# An antibody Fv against a DUF3343 domain-containing protein

The site on this DUF3343 domain-containing protein, from a Bacillota bacterium, posed a mixed chemical problem. Basic side chains on a helix lay near a glycine-containing loop with exposed backbone, flanked by acidic groups and hydrophobic patches. A binder had to accommodate all of these at once.

Target sequence: MPKEHCLLTFASTHAALRSEKLLRQRGVPFLLIPTPREISAGCGLTLRVLCDQVQEVQEILAAAGVSPEGVFTAPEGGAGSLLDKFPLDRDPGR

Starting Fv: VH: QVQLQESGPGLVAPSQSLSITCTVSGFSLDDYGVNWVRQPPGKGLEWLGMIFGDGDTSYNSALKSRLSISKDNSKSQVFLKMNSLHTDDTARYYCARLQQSVLAYWGQGTTVTVSS VL: DIVLTQSPASLSASVGETVTITCRASGNIIVMLAWYQQKQGKSPQLLVYYALNLADGVPSRFSGSGSGTQYSLKINSLQPDDFGSYYCQHGRDKITFGGGTKLEIK

Here is the predicted structure of the unmutated complex.
Amino acid sequence: MPKEHCLLTFASTHAALRSEKLLRQRGVPFLLIPTPREISAGCGLTLRVLCDQVQEVQEILAAAGVSPEGVFTAPEGGAGSLLDKFPLDRDPGR
Amino acid sequence: QVQLQESGPGLVAPSQSLSITCTVSGFSLDDYGVNWVRQPPGKGLEWLGMIFGDGDTSYNSALKSRLSISKDNSKSQVFLKMNSLHTDDTARYYCARLQQSVLAYWGQGTTVTVSS
Amino acid sequence: DIVLTQSPASLSASVGETVTITCRASGNIIVMLAWYQQKQGKSPQLLVYYALNLADGVPSRFSGSGSGTQYSLKINSLQPDDFGSYYCQHGRDKITFGGGTKLEIK
């Protein structure tokens, strides 16, 4: 069966961007996406990660003093499938 | 342009130490981890270890006692040191950037021959 | 630590043939598997990531498949440029490679 993706929401843009860097530093697969309209969150940025890695992600973030506002399972199929492409970041920019 | 380039001694005697430098450009070592991988002549790829963007390290368990990886962010350099060399350590040594659990960017590699 | 067992170790094939290379993991790796191509004298190059996704510039005659512990790389209609060695890879905190498959022209 396709592997589920999980969404981590944040109370602020600062928390979301900091979390992105922390995951990048550790090489964790993730995608920073606009928060889906179906989800109420404090900011419009959400991390998409593999559900099997959520505990490890939360440990990485917690060690740096960051807690997600919410954690959600993405729907099976569409963007939540393990068959979905994680984009490789060619240039991280700032 | 993301680039990595290895620089090493070429020839080293057994029982001595190996030091190789990976010089990177096009990204910050604060943002990405860098891995060391070696390949003996005619053989497969062997992961040696890495240094993460946050400075933490991880090593191949079989080689851990002989390896040390460090970096200097201001010089954009990652360093590999391997002690107590054997002729079996003869290989081409690569550095590669870790990004989302894959190694998309590799250096050209540098050949190190361990011979008396 | 995860061990990747790659097979076959070597394979001879003709231009135009279709070949399949396999990679078996010692535990569930949840499609966190990459494939690399290495031409003689060159650095490895990423072909496939997360088991199924082609890296930029890789021809569509390459395809990855698998889940759990069993993964495959398929090459349809082999071209002369496809001969070389192929490696599977897993891991993030500790990285492991398969033993490699040398693909030679028959």

All structures and binding effects here were predictions from scoring modelled interfaces, not measurements. A script chose the mutations, and each candidate was made from and compared with the incumbent, the best design so far. Numbering is sequential within each chain. Binder residues are marked VH or VL, and unmarked residues belong to the target.

## VH S101R, VH V102I and VL N53G

VH Ser101 made a backbone hydrogen bond with Gly27, VH Val102 lay against Leu88, and VL Asn53 against Lys85. The modelled interface improved, and this candidate became the incumbent.

In a shifted pose, VH Arg101 kept the backbone bond, added contacts with Gly27 and formed a salt bridge with Glu56. VH Ile102 only grazed Leu88, as VL Gly53 did Leu83, while VL Arg92 lost contacts along Arg26 to Val28. The new charge pair plausibly helped, but no mutation was isolated.

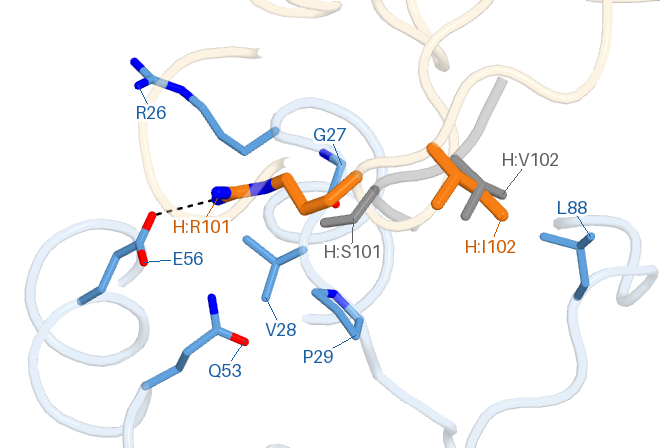
VH S101R and V102I near Gly27, Glu56 and Leu88, with old side chains gray, new ones orange and target residues blue. Each close-up shows one of several predicted models, with close polar atoms joined by dashes; a bond that most other predictions lack is treated as absent in the text.

## VH Y32F

VH Tyr32 rested against Arg24. The phenylalanine candidate was inferior by the score.

VH Phe32 held no steady contact, and the pose moved, bringing VL Tyr49 to Glu20 and VL Asp56 to Arg24. The missing hydroxyl may have helped seat the ring in these polar surroundings.

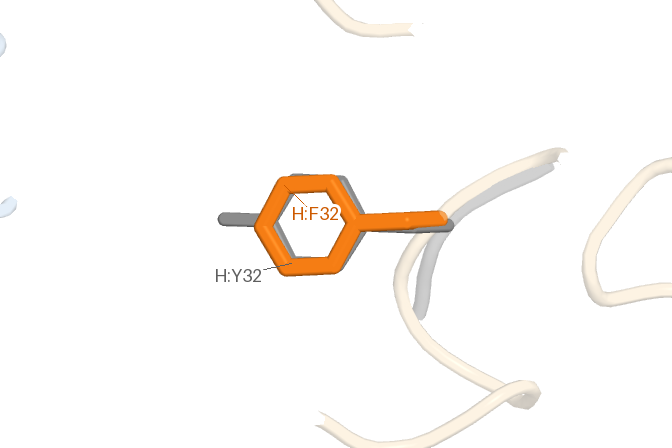
VH Y32F, with the old binder laid onto the new pose and no target residue close enough to draw.

## VH L98Y

VH Leu98 sat against Gly27. With tyrosine there, the modelled interface deteriorated sharply.

The pose shifted, and VH Tyr98 instead packed against Leu83 and hydrogen-bonded to its backbone. In this background, the larger ring apparently favored a poorer placement.

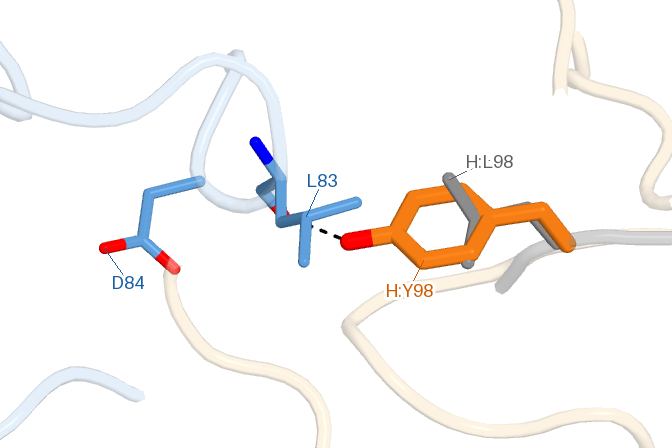
VH L98Y near Leu83 and Asp84, with the old binder laid onto the new pose.

## VH D31L

VH Asp31 formed a salt bridge with Lys21. By the model, the leucine candidate was far less likely to bind.

No reliable pose emerged. Leucine is similar in size but uncharged, and probably suited this basic helix poorly.

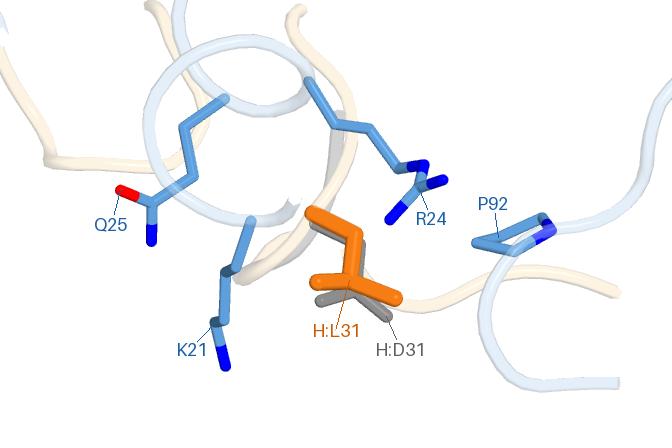
VH D31L laid onto the earlier pose, near Lys21, Arg24 and Gln25.

## VH D31L, D56P and L98Y

VH Asp31 paired with Lys21, VH Asp56 paired with Arg26, and VH Leu98 touched Gly27. Replacing all three gave a far inferior score.

The complex could not be modelled with confidence. Two of these mutations had each done harm alone, so the result said little about VH D56P.

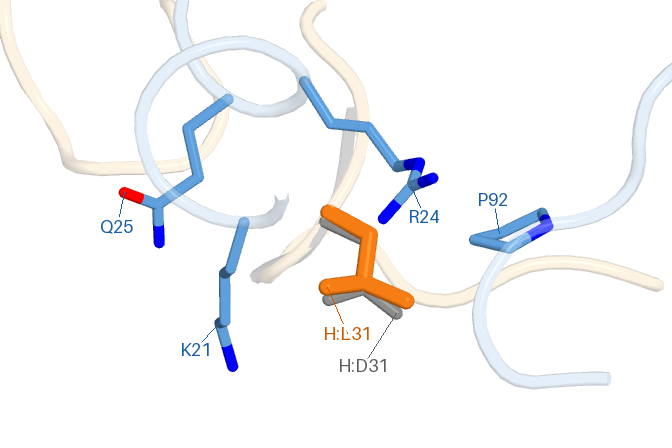
VH D31L from the triple mutant laid onto the earlier pose, near Lys21, Arg24 and Gln25.

## VH D56P

VH Asp56 both packed against Arg26 and formed a salt bridge with it. Proline proved superior by the score and was carried forward.

VH Pro56 kept the packing without the charge, and in the shifted pose VH Asp54 gained contact with Gln25. Since VH Asp54 also paired with Arg26, a second acid may have been dispensable, and proline may have stiffened the loop.

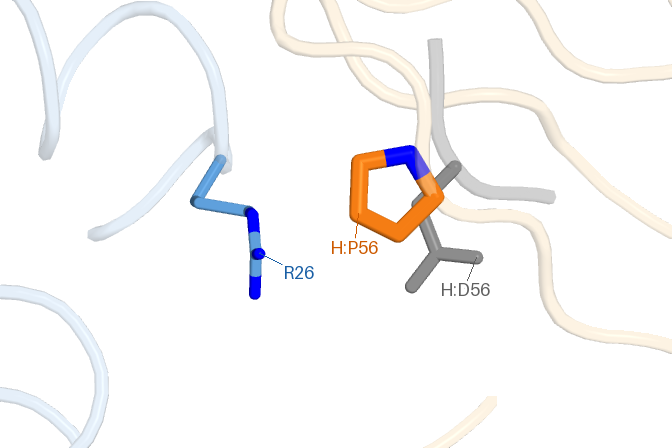
VH D56P beside Arg26.

## VH Q100M, VH R101T and VL I30V

VH Gln100 hydrogen-bonded to the backbones of Gly27, Pro87 and Asp89. VH Arg101 bonded to the Arg26 and Gly27 backbones and paired with Glu56, while VL Ile30 touched Asp52 and Gln53. The triple mutant was less likely to bind, by the model.

The pose shifted. VH Met100 packed against Pro29, Phe30 and Pro87 without those hydrogen bonds, VH Thr101 kept a backbone bond to Gly27 but lacked the salt bridge, and VL Val30 merely brushed Asp52. The polar losses probably outweighed the new packing, though the three effects could not be separated.

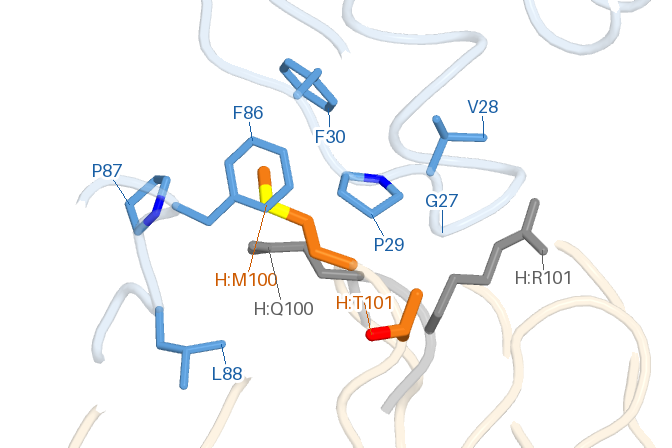
VH Q100M and R101T near Gly27, Pro29, Phe30 and Pro87.

## VH Y32D, L98D and I102V

VH Tyr32 lay on Arg24 and hydrogen-bonded to Asp89, VH Leu98 touched Gly27, and VH Ile102 touched Leu88. The modelled interface deteriorated greatly.

VH Asp32 gained a salt bridge with Arg24, and VH Val102 still met Leu88. However, VH Asp98 scarcely reached Gly27, and VH Gln100 and VH Arg101 lost their backbone-to-backbone bonds with it. One new charge pair apparently could not offset a loosened hold on that loop.

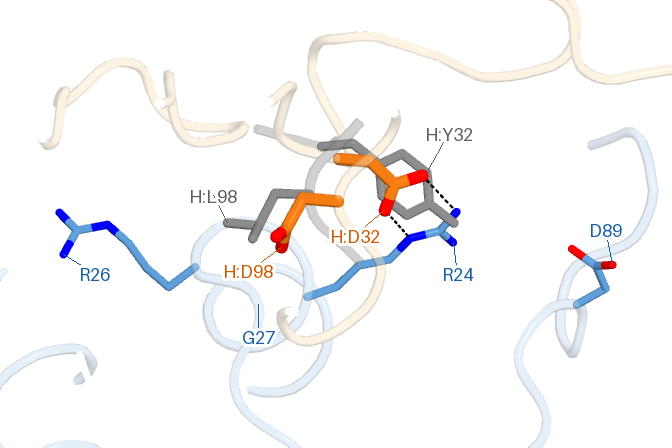
VH Y32D and L98D near Arg24, Gly27 and Asp89.

## VH D31L

In the incumbent carrying VH D56P, VH Asp31 only skimmed Lys21, Arg24 and Gln25. The leucine candidate was far inferior by the score.

The binder adopted a different pose, with VH Leu31 against Asp89. The faint original contacts did not explain so large a loss, although the acid may have helped orient the binder toward the basic helix.

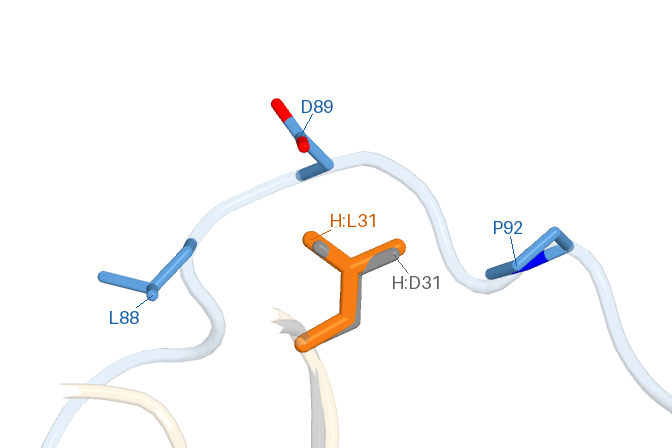
VH D31L near Leu88, Asp89 and Pro92, with the old binder laid onto the new pose.

## VH G53A

VH Gly53 shared a backbone hydrogen bond with Gln25. Adding a methyl group made binding less likely, by the model.

VH Ala53 kept the bond and packed against Gln25, but VH Asp30 lost its salt bridge with Lys21. This close backbone approach seemed to leave little room for a side chain.

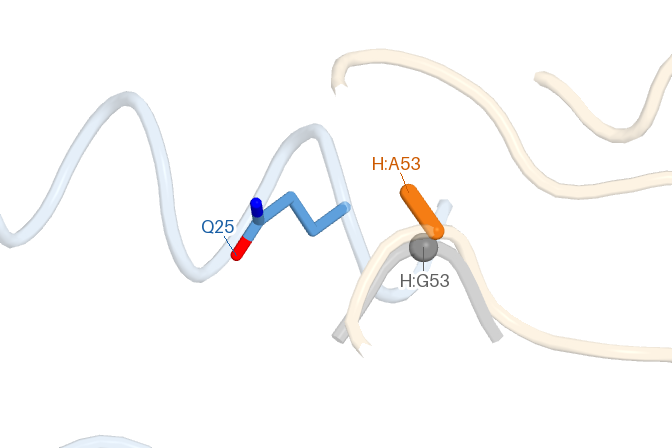
VH G53A beside Gln25.

## VH I102A

VH Ile102 rested on Leu88. Alanine left the score essentially unchanged, and the incumbent stayed.

VH Ala102 had no lasting contact, while VL Leu52 gained one with Leu83. The isoleucine's packing seemed to contribute little, or was readily replaced.

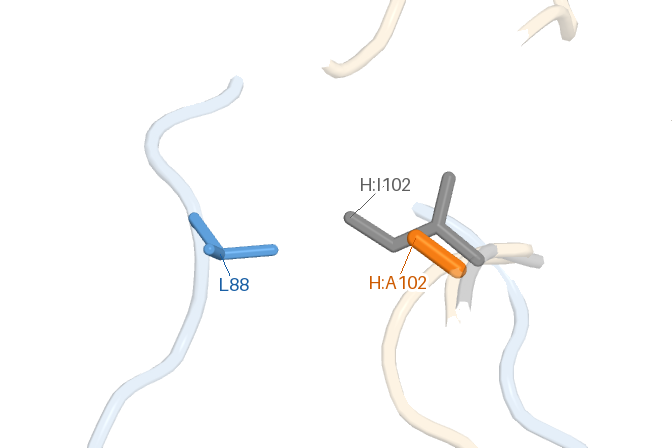
VH I102A near Leu88.

## VH R97T, VH L98Y and VL G53S

VH Arg97 had no steady partner, VH Leu98 met Gly27, and VL Gly53 grazed Leu83. The candidate scored about level with the incumbent and was not kept.

VH Thr97 likewise lacked a partner, VH Tyr98 stayed on Gly27, and VL Ser53 brushed Leu83 and Asp84. VH Asp31 regained Lys21, while VH Gln100 lost its packing on Asp89. Gains and losses may have cancelled.

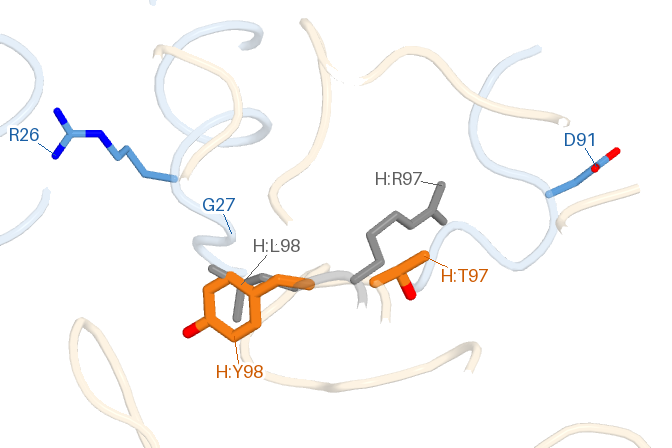
VH L98Y and R97T near Arg26, Gly27 and Asp91.

## VH D54Y

VH Asp54 packed against Gln25 and Arg26 and formed a salt bridge with the latter. Tyrosine made binding much less likely, by the model.

There was no trustworthy pose. The mutation removed the remaining CDR-H2 acid paired with Arg26 and added bulk, and either could have been responsible.

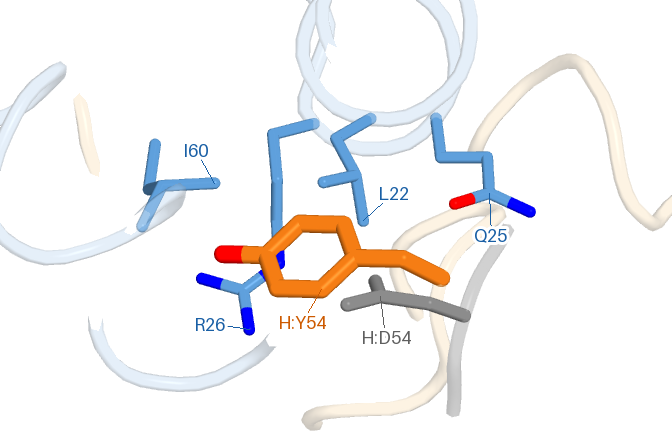
VH D54Y laid onto the earlier pose, near Leu22, Gln25 and Arg26.

## VH I102L

VH Ile102 lay against Leu88. With its isomer, the modelled interface was about as good, and the incumbent remained.

VH Leu102 made only glancing contact with Leu88. As with alanine, the result suggested a tolerant position.

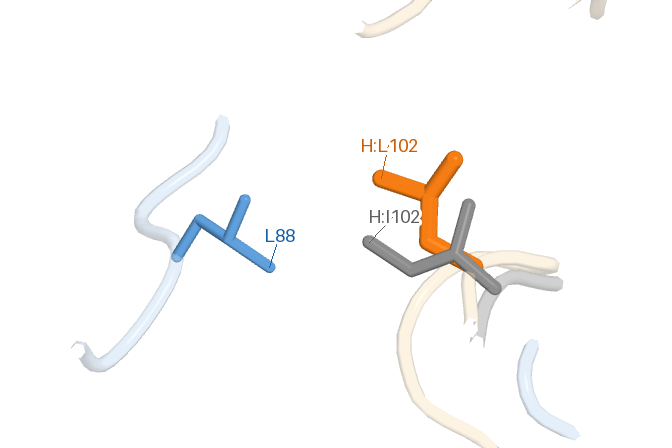
VH I102L near Leu88.

## VH L98Y

VH Leu98 still sat against Gly27. Tyrosine was superior by the score here, and the candidate became the incumbent.

VH Tyr98 covered both Arg26 and Gly27, and VH Tyr32 gained packing on Asp89. VH Arg101 traded some Gly27 contacts for Val28. A flat ring may suit the surface over a glycine, provided the pose holds. The earlier single VH L98Y candidate differed only in lacking VH D56P, so the predicted benefit depended on that background.

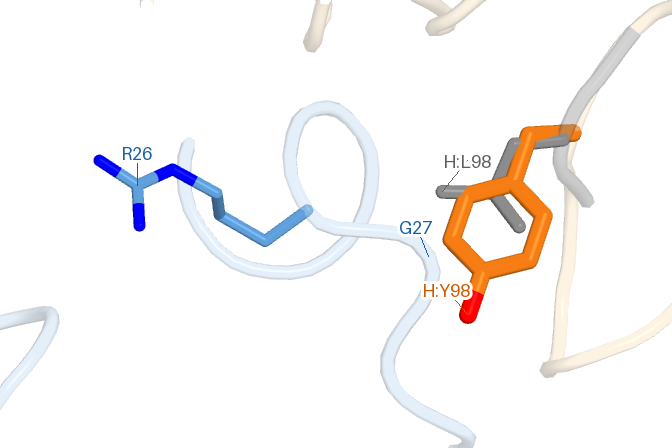
VH L98Y beside Arg26 and Gly27.

## VH G53Y

VH Gly53 held its backbone bond with Gln25. The tyrosine candidate was far inferior by the score.

No dependable pose was found. Where even alanine had been unfavorable, a ring probably crowded the helix.

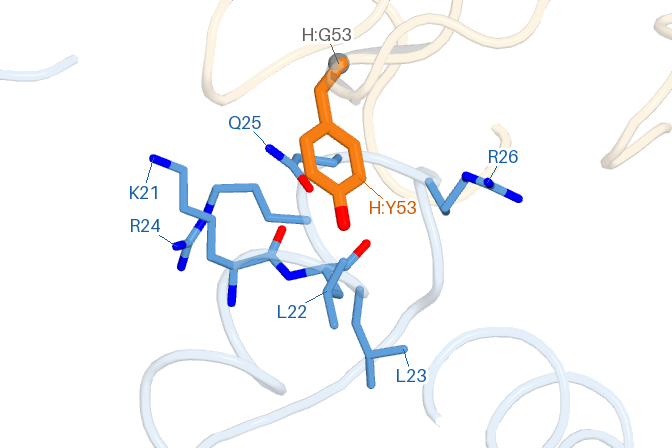
VH G53Y laid onto the earlier pose, near Lys21 to Arg26.

## VH G53L

Leucine replaced the same VH Gly53, bonded to the Gln25 backbone. By the model, binding became far less likely.

The pose was again uncertain. With aliphatic and aromatic replacements both disfavored, size was the likely problem.

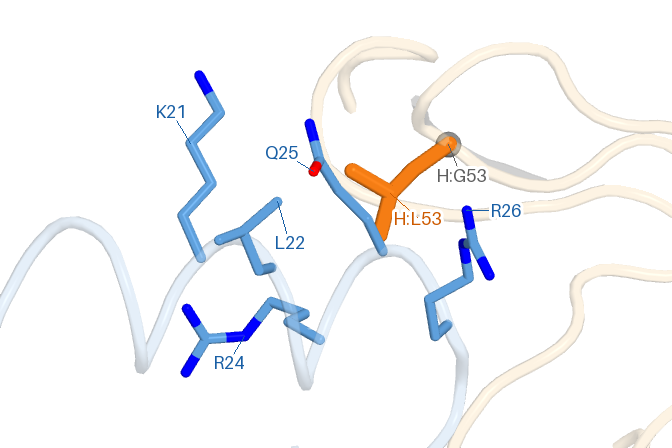
VH G53L laid onto the earlier pose, near Lys21, Gln25 and Arg26.

## VH R101H

VH Arg101 bonded to the Gly27 backbone, packed against Val28 and Pro29, and paired with Glu56. Histidine gave a much inferior score.

No convincing pose resulted. Being shorter and mostly neutral, histidine probably could not replace the bridge to Glu56.

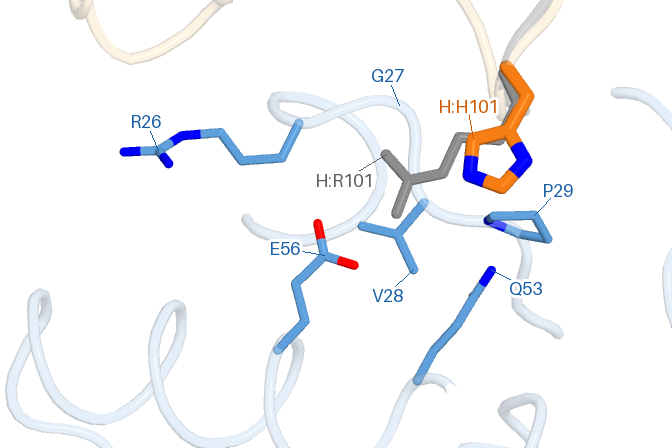
VH R101H laid onto the earlier pose, near Gly27, Val28, Pro29 and Glu56.

## The final design

The overall best carried VH D56P, L98Y, S101R and V102I, together with VL N53G. It was far superior to the start by the score, and its interface was predicted with confidence.

Final Fv: VH: QVQLQESGPGLVAPSQSLSITCTVSGFSLDDYGVNWVRQPPGKGLEWLGMIFGDGPTSYNSALKSRLSISKDNSKSQVFLKMNSLHTDDTARYYCARYQQRILAYWGQGTTVTVSS VL: DIVLTQSPASLSASVGETVTITCRASGNIIVMLAWYQQKQGKSPQLLVYYALGLADGVPSRFSGSGSGTQYSLKINSLQPDDFGSYYCQHGRDKITFGGGTKLEIK

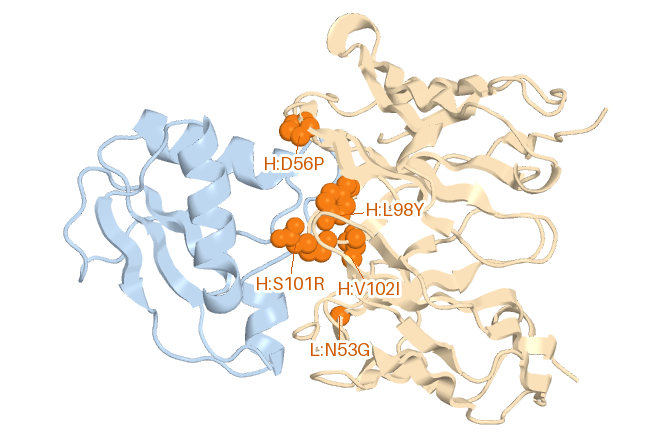
The final complex, with the target pale blue, the binder pale orange and side chains that differ from the start as orange spheres.

## What the target wanted from a binder

At the basic helix, the predictions favored acids at VH 31 and VH 54, facing Lys21 and Arg26, and glycine at VH 53 against Gln25. Proline was preferred to another acid at VH 56. Tyrosine suited VH 32, between Arg24 and Asp89.

Along the Gly27 loop, they favored backbone hydrogen bonds, a long positive side chain at VH 101 reaching Glu56 and, with VH Pro56 present, tyrosine at VH 98. Polar VH Gln100 linked this loop to Asp89, though it was never varied alone. VL Tyr49 and VL Tyr50 covered the hydrophobic patch around Leu83, Phe86 and Leu88 but went untested, while VH 102 tolerated several aliphatic residues.

The predictions argued against any of the side chains tried at VH 53, against trading the acids at VH 31 or VH 54 for larger uncharged residues, and against shortening VH Arg101 to a residue that left Glu56 without its CDR-H3 partner.